Improving a minibinder against a cation efflux protein

The target is the cation efflux protein cytoplasmic domain-containing protein from Oscillatoriales.

Target sequence, which may be a single domain: MAIAPEAIQDIVMQVPGVINCHKIASRGLVGRQVFIEMHLIVEAKNVENAHKITEDVEVHLRQRFGSVRVSIHVEPITYQSDQISF

Starting binder: SLSPKERAHYREIIINNIVNIIRRKAERGESLGKVIEIIKEVLEMVAENPDKLVEAIRILAKLQ

Predicted starting complex, target first:
């Protein structure tokens, strides 16, 4: 594990629209190349907003840690989504 | 309503969020009083209604 999960968590949770970040893993060497994987729960109005939130997460991580390749898995808020229906 | 698997997953997320909130506050030397009261109310809410687990996650996210 290249970066402490708590350090990644603290950065990611500052991004507007992120509700939760979990299953955080990283490998590689800070200052060279780091690979980060995580699951996000996001609050977004549509797919475009959800995508922008993930891009903002990647930007924040790159600003803090430099050369980072990020894999983000966005989870639905509920599996029965009645709360999202209009 | 949430399935047993969904409830277990969201409870794990809630516990993780609570631990992270407390850890972050302690590392910063910040007071825990108000945060503990909110956490207690969240835990009571989900104990009374397991369908409120997602709302609990939303509330805890605002404490980050």
């Amino acid at each position: 594990m290249a970066i402490a999960p708590e350090a990644i968590q603290d950065i990611v949770m500052q991004v507007p629209g992120v509700i939760n970040c979990h299953k955080i893993a990283s490998r590689g060497l800070v200052g060279r190349q780091v690979f980060i994987e995580m699951h996000l729960i996001v609050e977004a109005k549509n797919v475009e907003n959800a995508h922008k939130i993930t891009e903002d997460v990647e930007v924040h991580l790159r600003q803090r840690f430099g050369s980072v390749r990020v894999s983000i898995h966005v989870e639905p808020i509920t599996y029965q989504s009645d709360q999202i229906s209009f | 309503s949430l399935s047993p698997k969904e409830r277990a997953h969201y409870r794990e997320i809630i516990i993780n969020n609570i631990v992270n909130i407390i850890r972050r506050k302690a590392e910063r030397g910040e007071s825990l009083g108000k945060v503990i009261e909110i956490i207690k109310e969240v835990l009571e809410m989900v104990a009374e209604n397991p369908d409120k687990l997602v709302e609990a996650i939303r509330i805890l996210a605002k404490l980050q």

All structures here are computed, and the effects on binding are estimates drawn from them, untested by experiment.

The first design changes binder Glu6 to Leu, His9 to Gln and Arg23 to Phe, and it ranks lower than the start. Originally, His9 lies against target His22 and hydrogen bonds to target Glu75, while the other two residues only graze the target. The variant has no reliable modeled placement, so the loss of the histidine is a suspected cause only.

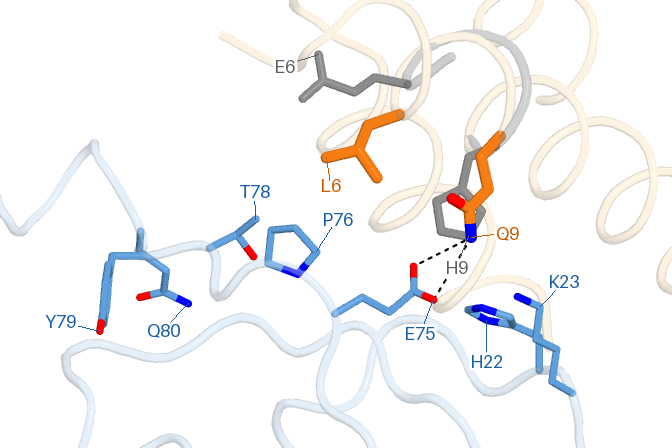
Binder His9 to Gln and Glu6 to Leu, with old side chains gray, new ones orange, and target residues, including His22, Glu75 and Gln80, blue. Throughout, dashed lines are the polar contacts of just the one model drawn; the discussion ignores those that don't recur across predictions.

Replacing Glu6 with Phe and Ala61 with Leu in the starting binder is predicted to be harmful. Ala61 rests against target Ile19, and Glu6 just reaches target Gln80. Both new side chains are larger and hydrophobic, but without a dependable complex neither can be blamed.

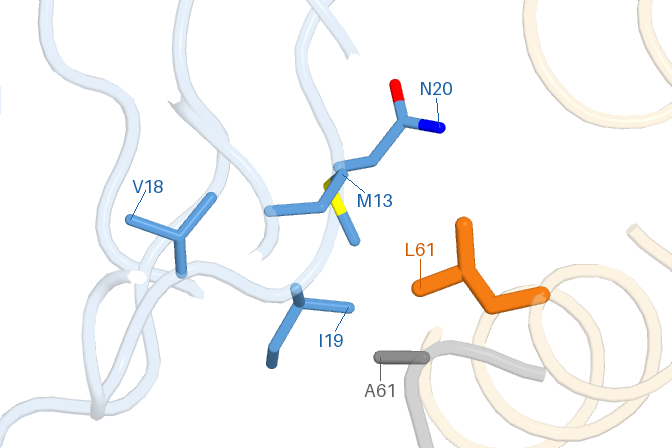
Binder Ala61 to Leu, near target Met13 and Ile19.

With binder Arg24 changed to Glu and Arg58 to Gln, predicted affinity decreases. Arg58 forms a salt bridge with target Glu43 that neutral glutamine cannot keep, and Glu24 would put an acid near target Asp10. Poorer charge matching is plausible, although the variant's placement is uncertain.

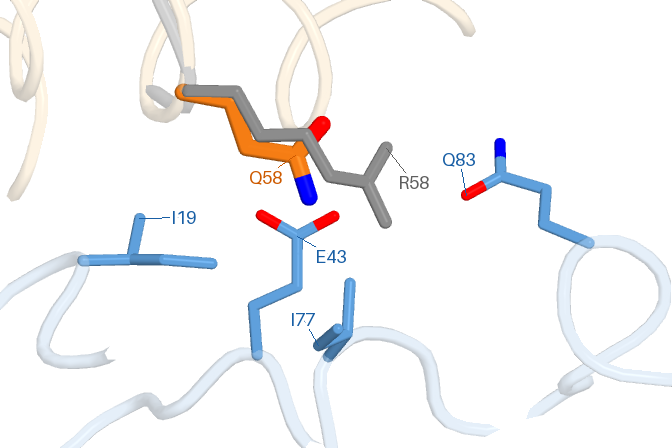
Binder Arg58 to Gln, overlaid on the earlier pose near target Glu43.

A design changing binder Ile13 to Leu and Asn17 to Leu underperforms the start in silico. Ile13 contacts target Asn20 and His22, and Asn17 hydrogen bonds to that same asparagine. No convincing complex emerges, perhaps because a leucine side chain cannot supply this bond.

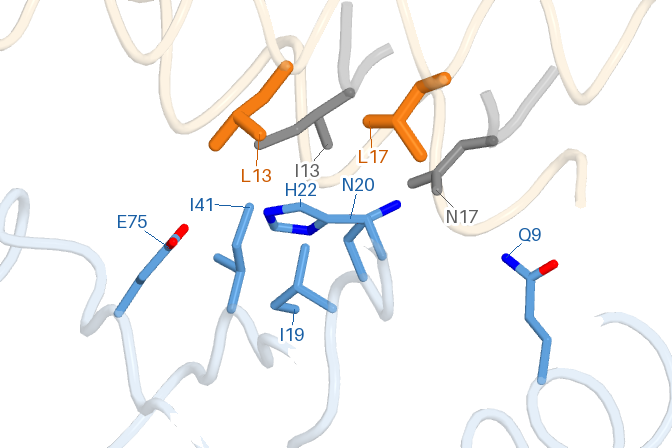
Binder Ile13 to Leu and Asn17 to Leu, near target Asn20 and His22.

Changing binder Ile13 to Ala and Ile57 to Met is predicted to be strongly beneficial. Ala13 gives up contact with target His22 but stays against target Asn20, gaining a backbone hydrogen bond to it. Met57, like the isoleucine, meets target Ile19. A smaller side chain and a more flexible one may together let the first and third helices settle better, though their contributions cannot be separated. This becomes the best design so far.

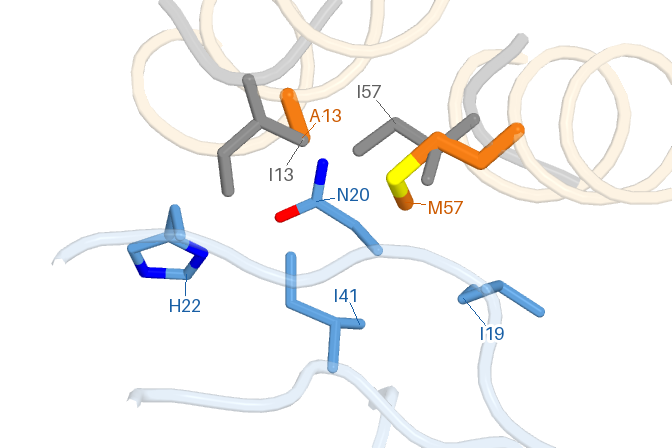
Binder Ile13 to Ala and Ile57 to Met, near target Ile19, Asn20 and His22.

On this new background, binder Tyr10 to Gly with Ala13 to Glu ranks far lower. Glycine removes the ring that lies against target Ile41 and tends to destabilize helices, while glutamate adds bulk and charge beside target Asn20. Either could explain why the binder finds no well-defined position.

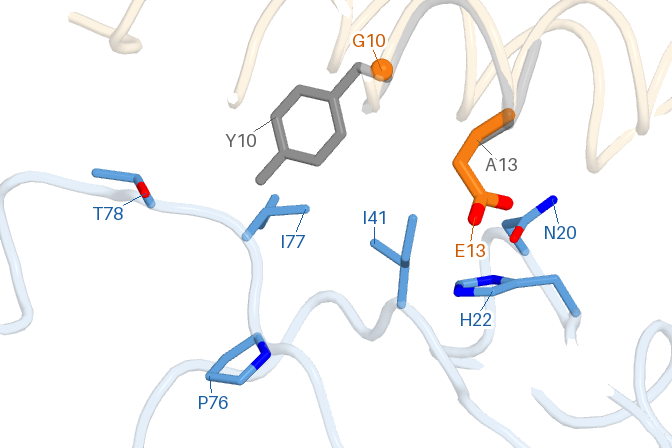
Binder Tyr10 to Gly and Ala13 to Glu, overlaid on the earlier pose near target Asn20 and Ile41.

Predicted affinity decreases sharply when binder Asn16 goes to Trp and Asn17 to Lys. Both asparagines hydrogen bond to target Asn20, and Asn17 also bonds to the backbone of target Ile19. The new contacts are uncertain, but a bulky ring and a long cation probably cannot reproduce this compact network.

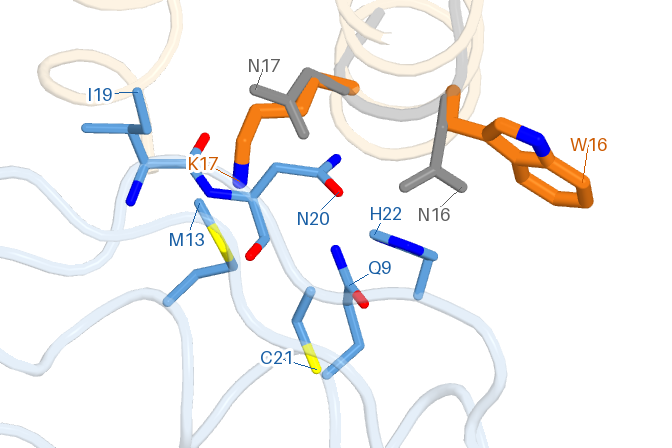
Binder Asn16 to Trp and Asn17 to Lys, overlaid on the earlier pose near target Ile19 and Asn20.

Together, binder His9 to Arg, Ala13 to Ile and Ala56 to Gly are predicted to be deleterious. Arg9 makes a salt bridge with target Glu75, and Ile13 reaches target Ile41 but lacks alanine's backbone hydrogen bond. Binder Tyr10 leaves target Ile41, binder Arg28 takes over from Arg23 in pairing with target Asp10, and binder Glu27 approaches target Glu6. That repulsion, or a helix loosened by glycine, may outweigh the gains.

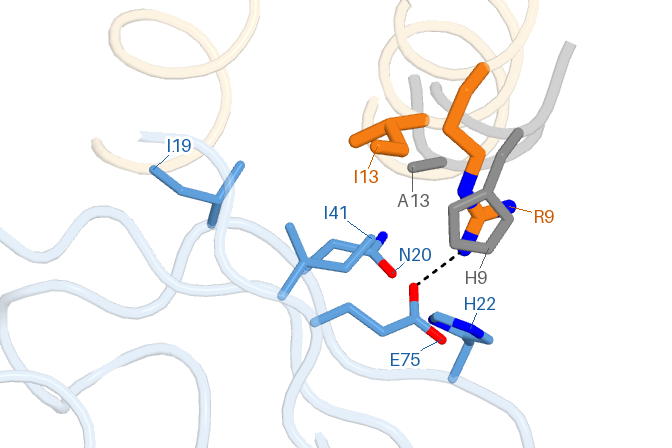
Binder His9 to Arg and Ala13 to Ile, near target Ile41 and Glu75.

The design with binder Ala13 to Glu and Asn17 to Asp greatly underperforms in silico. Two acids now occupy positions that faced target Asn20, and aspartate lacks asparagine's hydrogen bond donor. They may disrupt the polar network, although no trustworthy structure shows how.

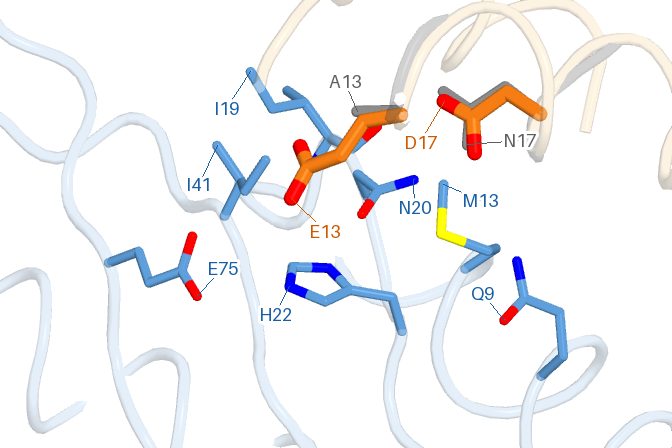
Binder Ala13 to Glu and Asn17 to Asp, overlaid on the earlier pose near target Ile19 and Asn20.

Binder Asn17 to Ser with Arg58 to Lys is predicted to be very harmful. Lys58 preserves the salt bridge to target Glu43. Ser17 still bonds to target Asn20 but misses the backbone of target Ile19, and binder Asn16 and Met57 lose their respective contacts with these residues. The shortened side chain at position 17 is thus the likelier cause.

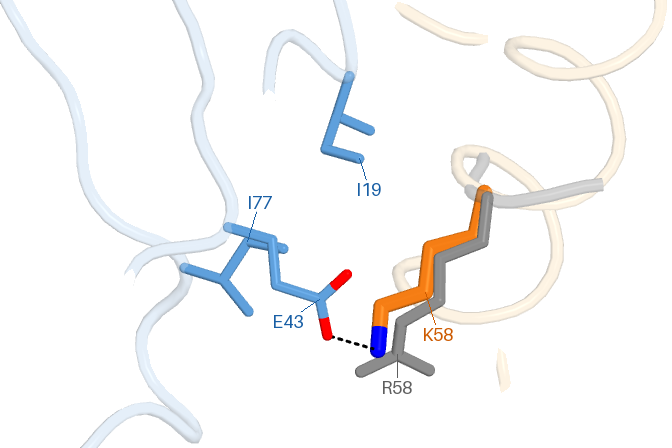
Binder Arg58 to Lys, near target Glu43.

Changing binder Glu6 to Ile and Ala13 to Ser gives a design that ranks much lower. Isoleucine cannot make the hydrogen bond that Glu6 now forms with target Thr78, and serine adds a hydroxyl where alanine fits against target Asn20. The complex is too uncertain to show which matters.

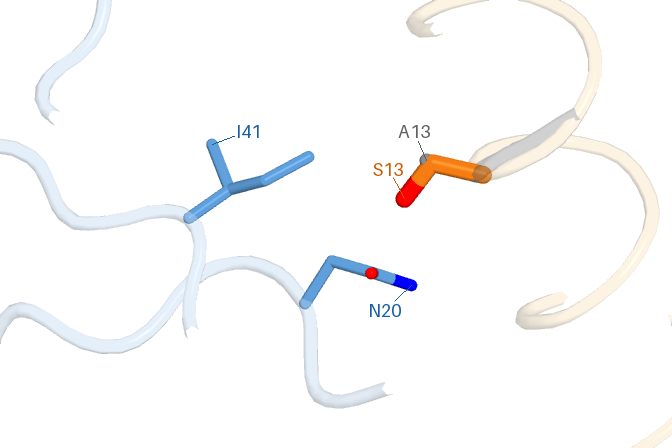
Binder Ala13 to Ser, overlaid on the earlier pose near target Asn20 and Ile41.

When binder Asn16 goes to Ser and Glu27 to Trp, predicted affinity increases. Serine keeps the hydrogen bond to target Asn20. Trp27 makes no consistent contact in this model, but it removes a negative charge near target Asp10, so relief of repulsion may contribute. Both replacements join Ala13 and Met57 in the best design so far.

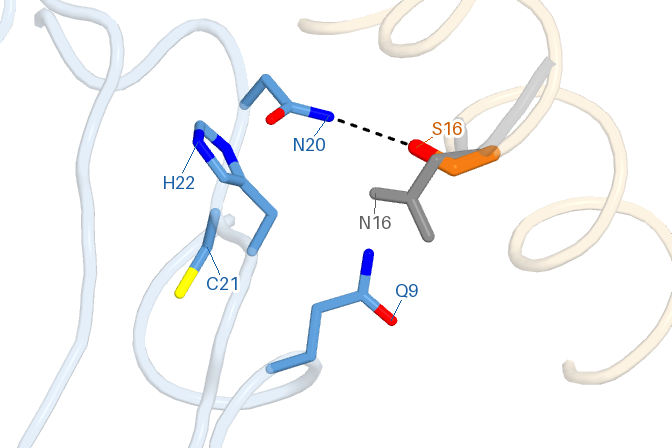
Binder Asn16 to Ser, near target Gln9 and Asn20.

Binder His9 to Arg with Lys62 to Arg ranks lower. Position 62 has no lasting target contact either way. Arg9 only brushes target Glu75 and Pro76, giving up histidine's packing and hydrogen bond. The binder also shifts, gaining some packing but losing the hydrogen bonds from its Glu6 and Ala13 to target Thr78 and Asn20, apparently a poor exchange.

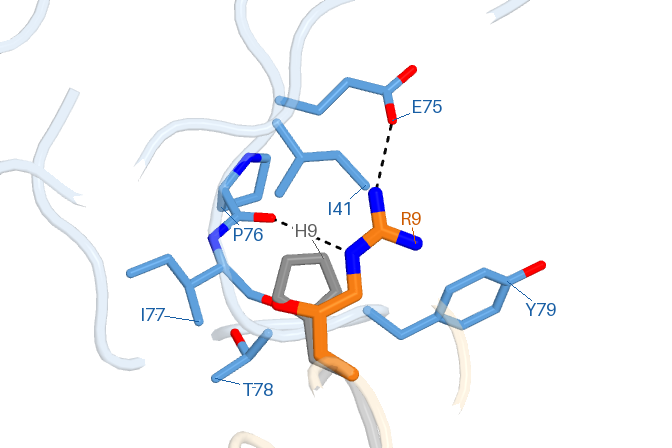
Binder His9 to Arg near target Glu75 and Pro76, with the old binder overlaid on the new pose.

Replacing binder Asn17 with Leu and Met57 with Ile is predicted to be highly deleterious. No credible placement remains. Isoleucine contacts target Ile19 in the starting design, as methionine does here, so suspicion falls mainly on losing the Asn17 hydrogen bonds to target Ile19 and Asn20.

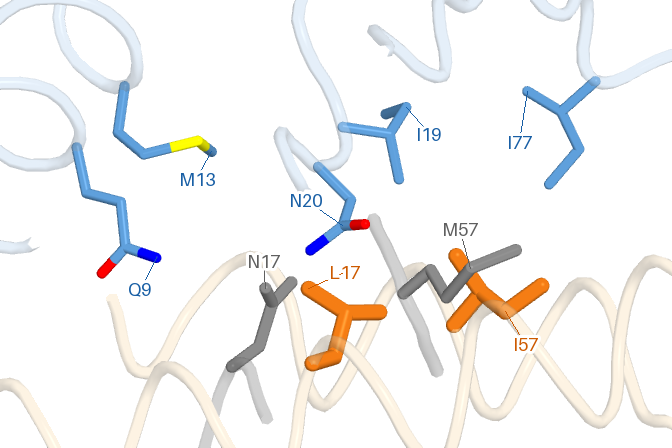
Binder Asn17 to Leu and Met57 to Ile, near target Ile19 and Asn20.

A design combining binder His9 to Arg, Ala13 to Ile and Glu48 to Lys outperforms the best design so far in silico. In a shifted pose, Arg9 forms a salt bridge with target Glu75 and a hydrogen bond to the backbone of target Pro76. Ile13 fits against target Asn20 and Ile41, and binder Arg24 gains contacts with target Glu6 and Gln9. These gains apparently offset contacts lost by binder Glu6, Tyr10 and Val54. Lys48 has no persistent contact, though its charge may suit the acidic site. Since Arg9 and Ile13 ranked lower alongside Asn16, Glu27, Glu48 and Gly56, their value seems to depend on context. All three replacements are carried forward.

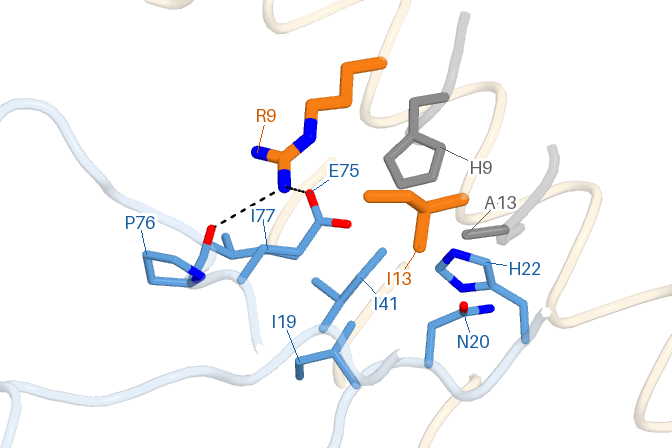
Binder His9 to Arg and Ala13 to Ile, near target Asn20, Ile41, Glu75 and Pro76.

Binder Glu6 to Arg, Tyr10 to Phe and Ala61 to Leu are together predicted to be neutral. Arg6 hydrogen bonds to the backbone of target Thr78, Phe10 keeps contact with target Ile77 and adds target Tyr79, and Leu61 still meets target Ile19. The added contacts bring no evident advantage, and the replacements are not kept.

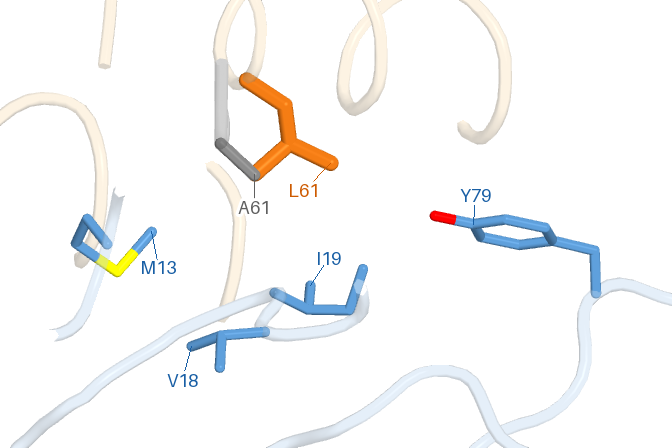
Binder Ala61 to Leu, near target Ile19 and Tyr79.

Predicted affinity is about unchanged by binder Glu6 to Leu with Arg58 to Lys. Position 6 remains peripheral, and lysine maintains the salt bridge to target Glu43, suggesting that either cation serves. Binder Tyr10 gains a hydrogen bond to the backbone of target Ile77, while binder Arg24 loses its bond to target Gln9. The best design so far stands.

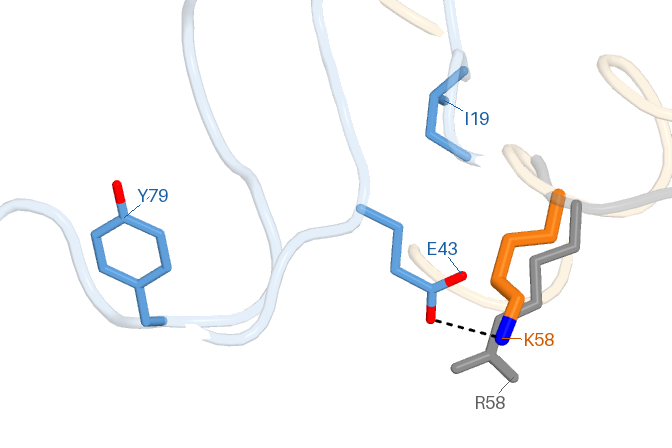
Binder Arg58 to Lys, near target Glu43 and Tyr79.

With binder Arg9 changed to Val and Arg58 to Ile, the design ranks far lower. Neither hydrophobic side chain can pair with an acid, and losing the salt bridges to target Glu75 and Glu43 probably explains the absence of a reliable complex.

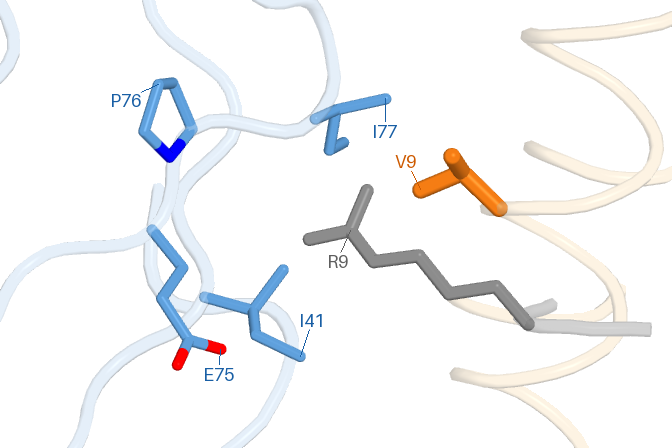
Binder Arg9 to Val, near target Glu75 and Pro76.

The best design overall carries His9 to Arg, Asn16 to Ser, Glu27 to Trp, Glu48 to Lys and Ile57 to Met, with position 13 back at isoleucine. It ranks far higher than the start, and its interface is predicted with confidence.

Final binder: SLSPKERARYREIIISNIVNIIRRKAWRGESLGKVIEIIKEVLEMVAKNPDKLVEAMRILAKLQ

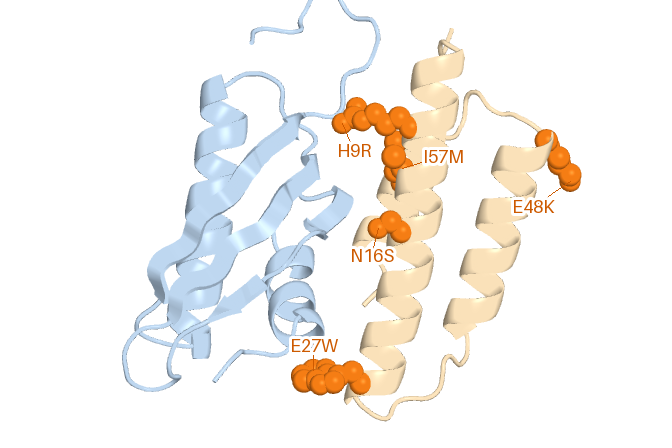
The final complex, with the target pale blue, the binder pale orange and side chains that differ from the start as orange spheres.

The predictions favor a compact polar center facing target Ile19 and Asn20. Binder Asn17 hydrogen bonds to both, supported by serine or asparagine at position 16. Every design replacing Asn17 ranks lower, although each also carries another change. Around this center they favor hydrophobic packing: alanine or isoleucine at binder position 13, depending on context, an aromatic ring at 10 against target Ile77, and Met57 and Ala61 against target Ile19. Designs with glutamate or serine at 13 fare poorly.

At the acidic edges, the predictions favor positive charge: binder Arg9 for target Glu75 where the pose allows, and arginine or lysine at 58 for target Glu43. In the final model, binder Arg23 pairs with target Glu6, binder Arg24 and Arg28 pair with target Asp10, and binder Trp27 lies across target Ala4, Glu6 and Ala7. The predictions disfavor acids facing this patch, uncharged substitutes for the salt-bridging residues at 9 and 58, and changes that disturb the hydrogen bonds around target Asn20.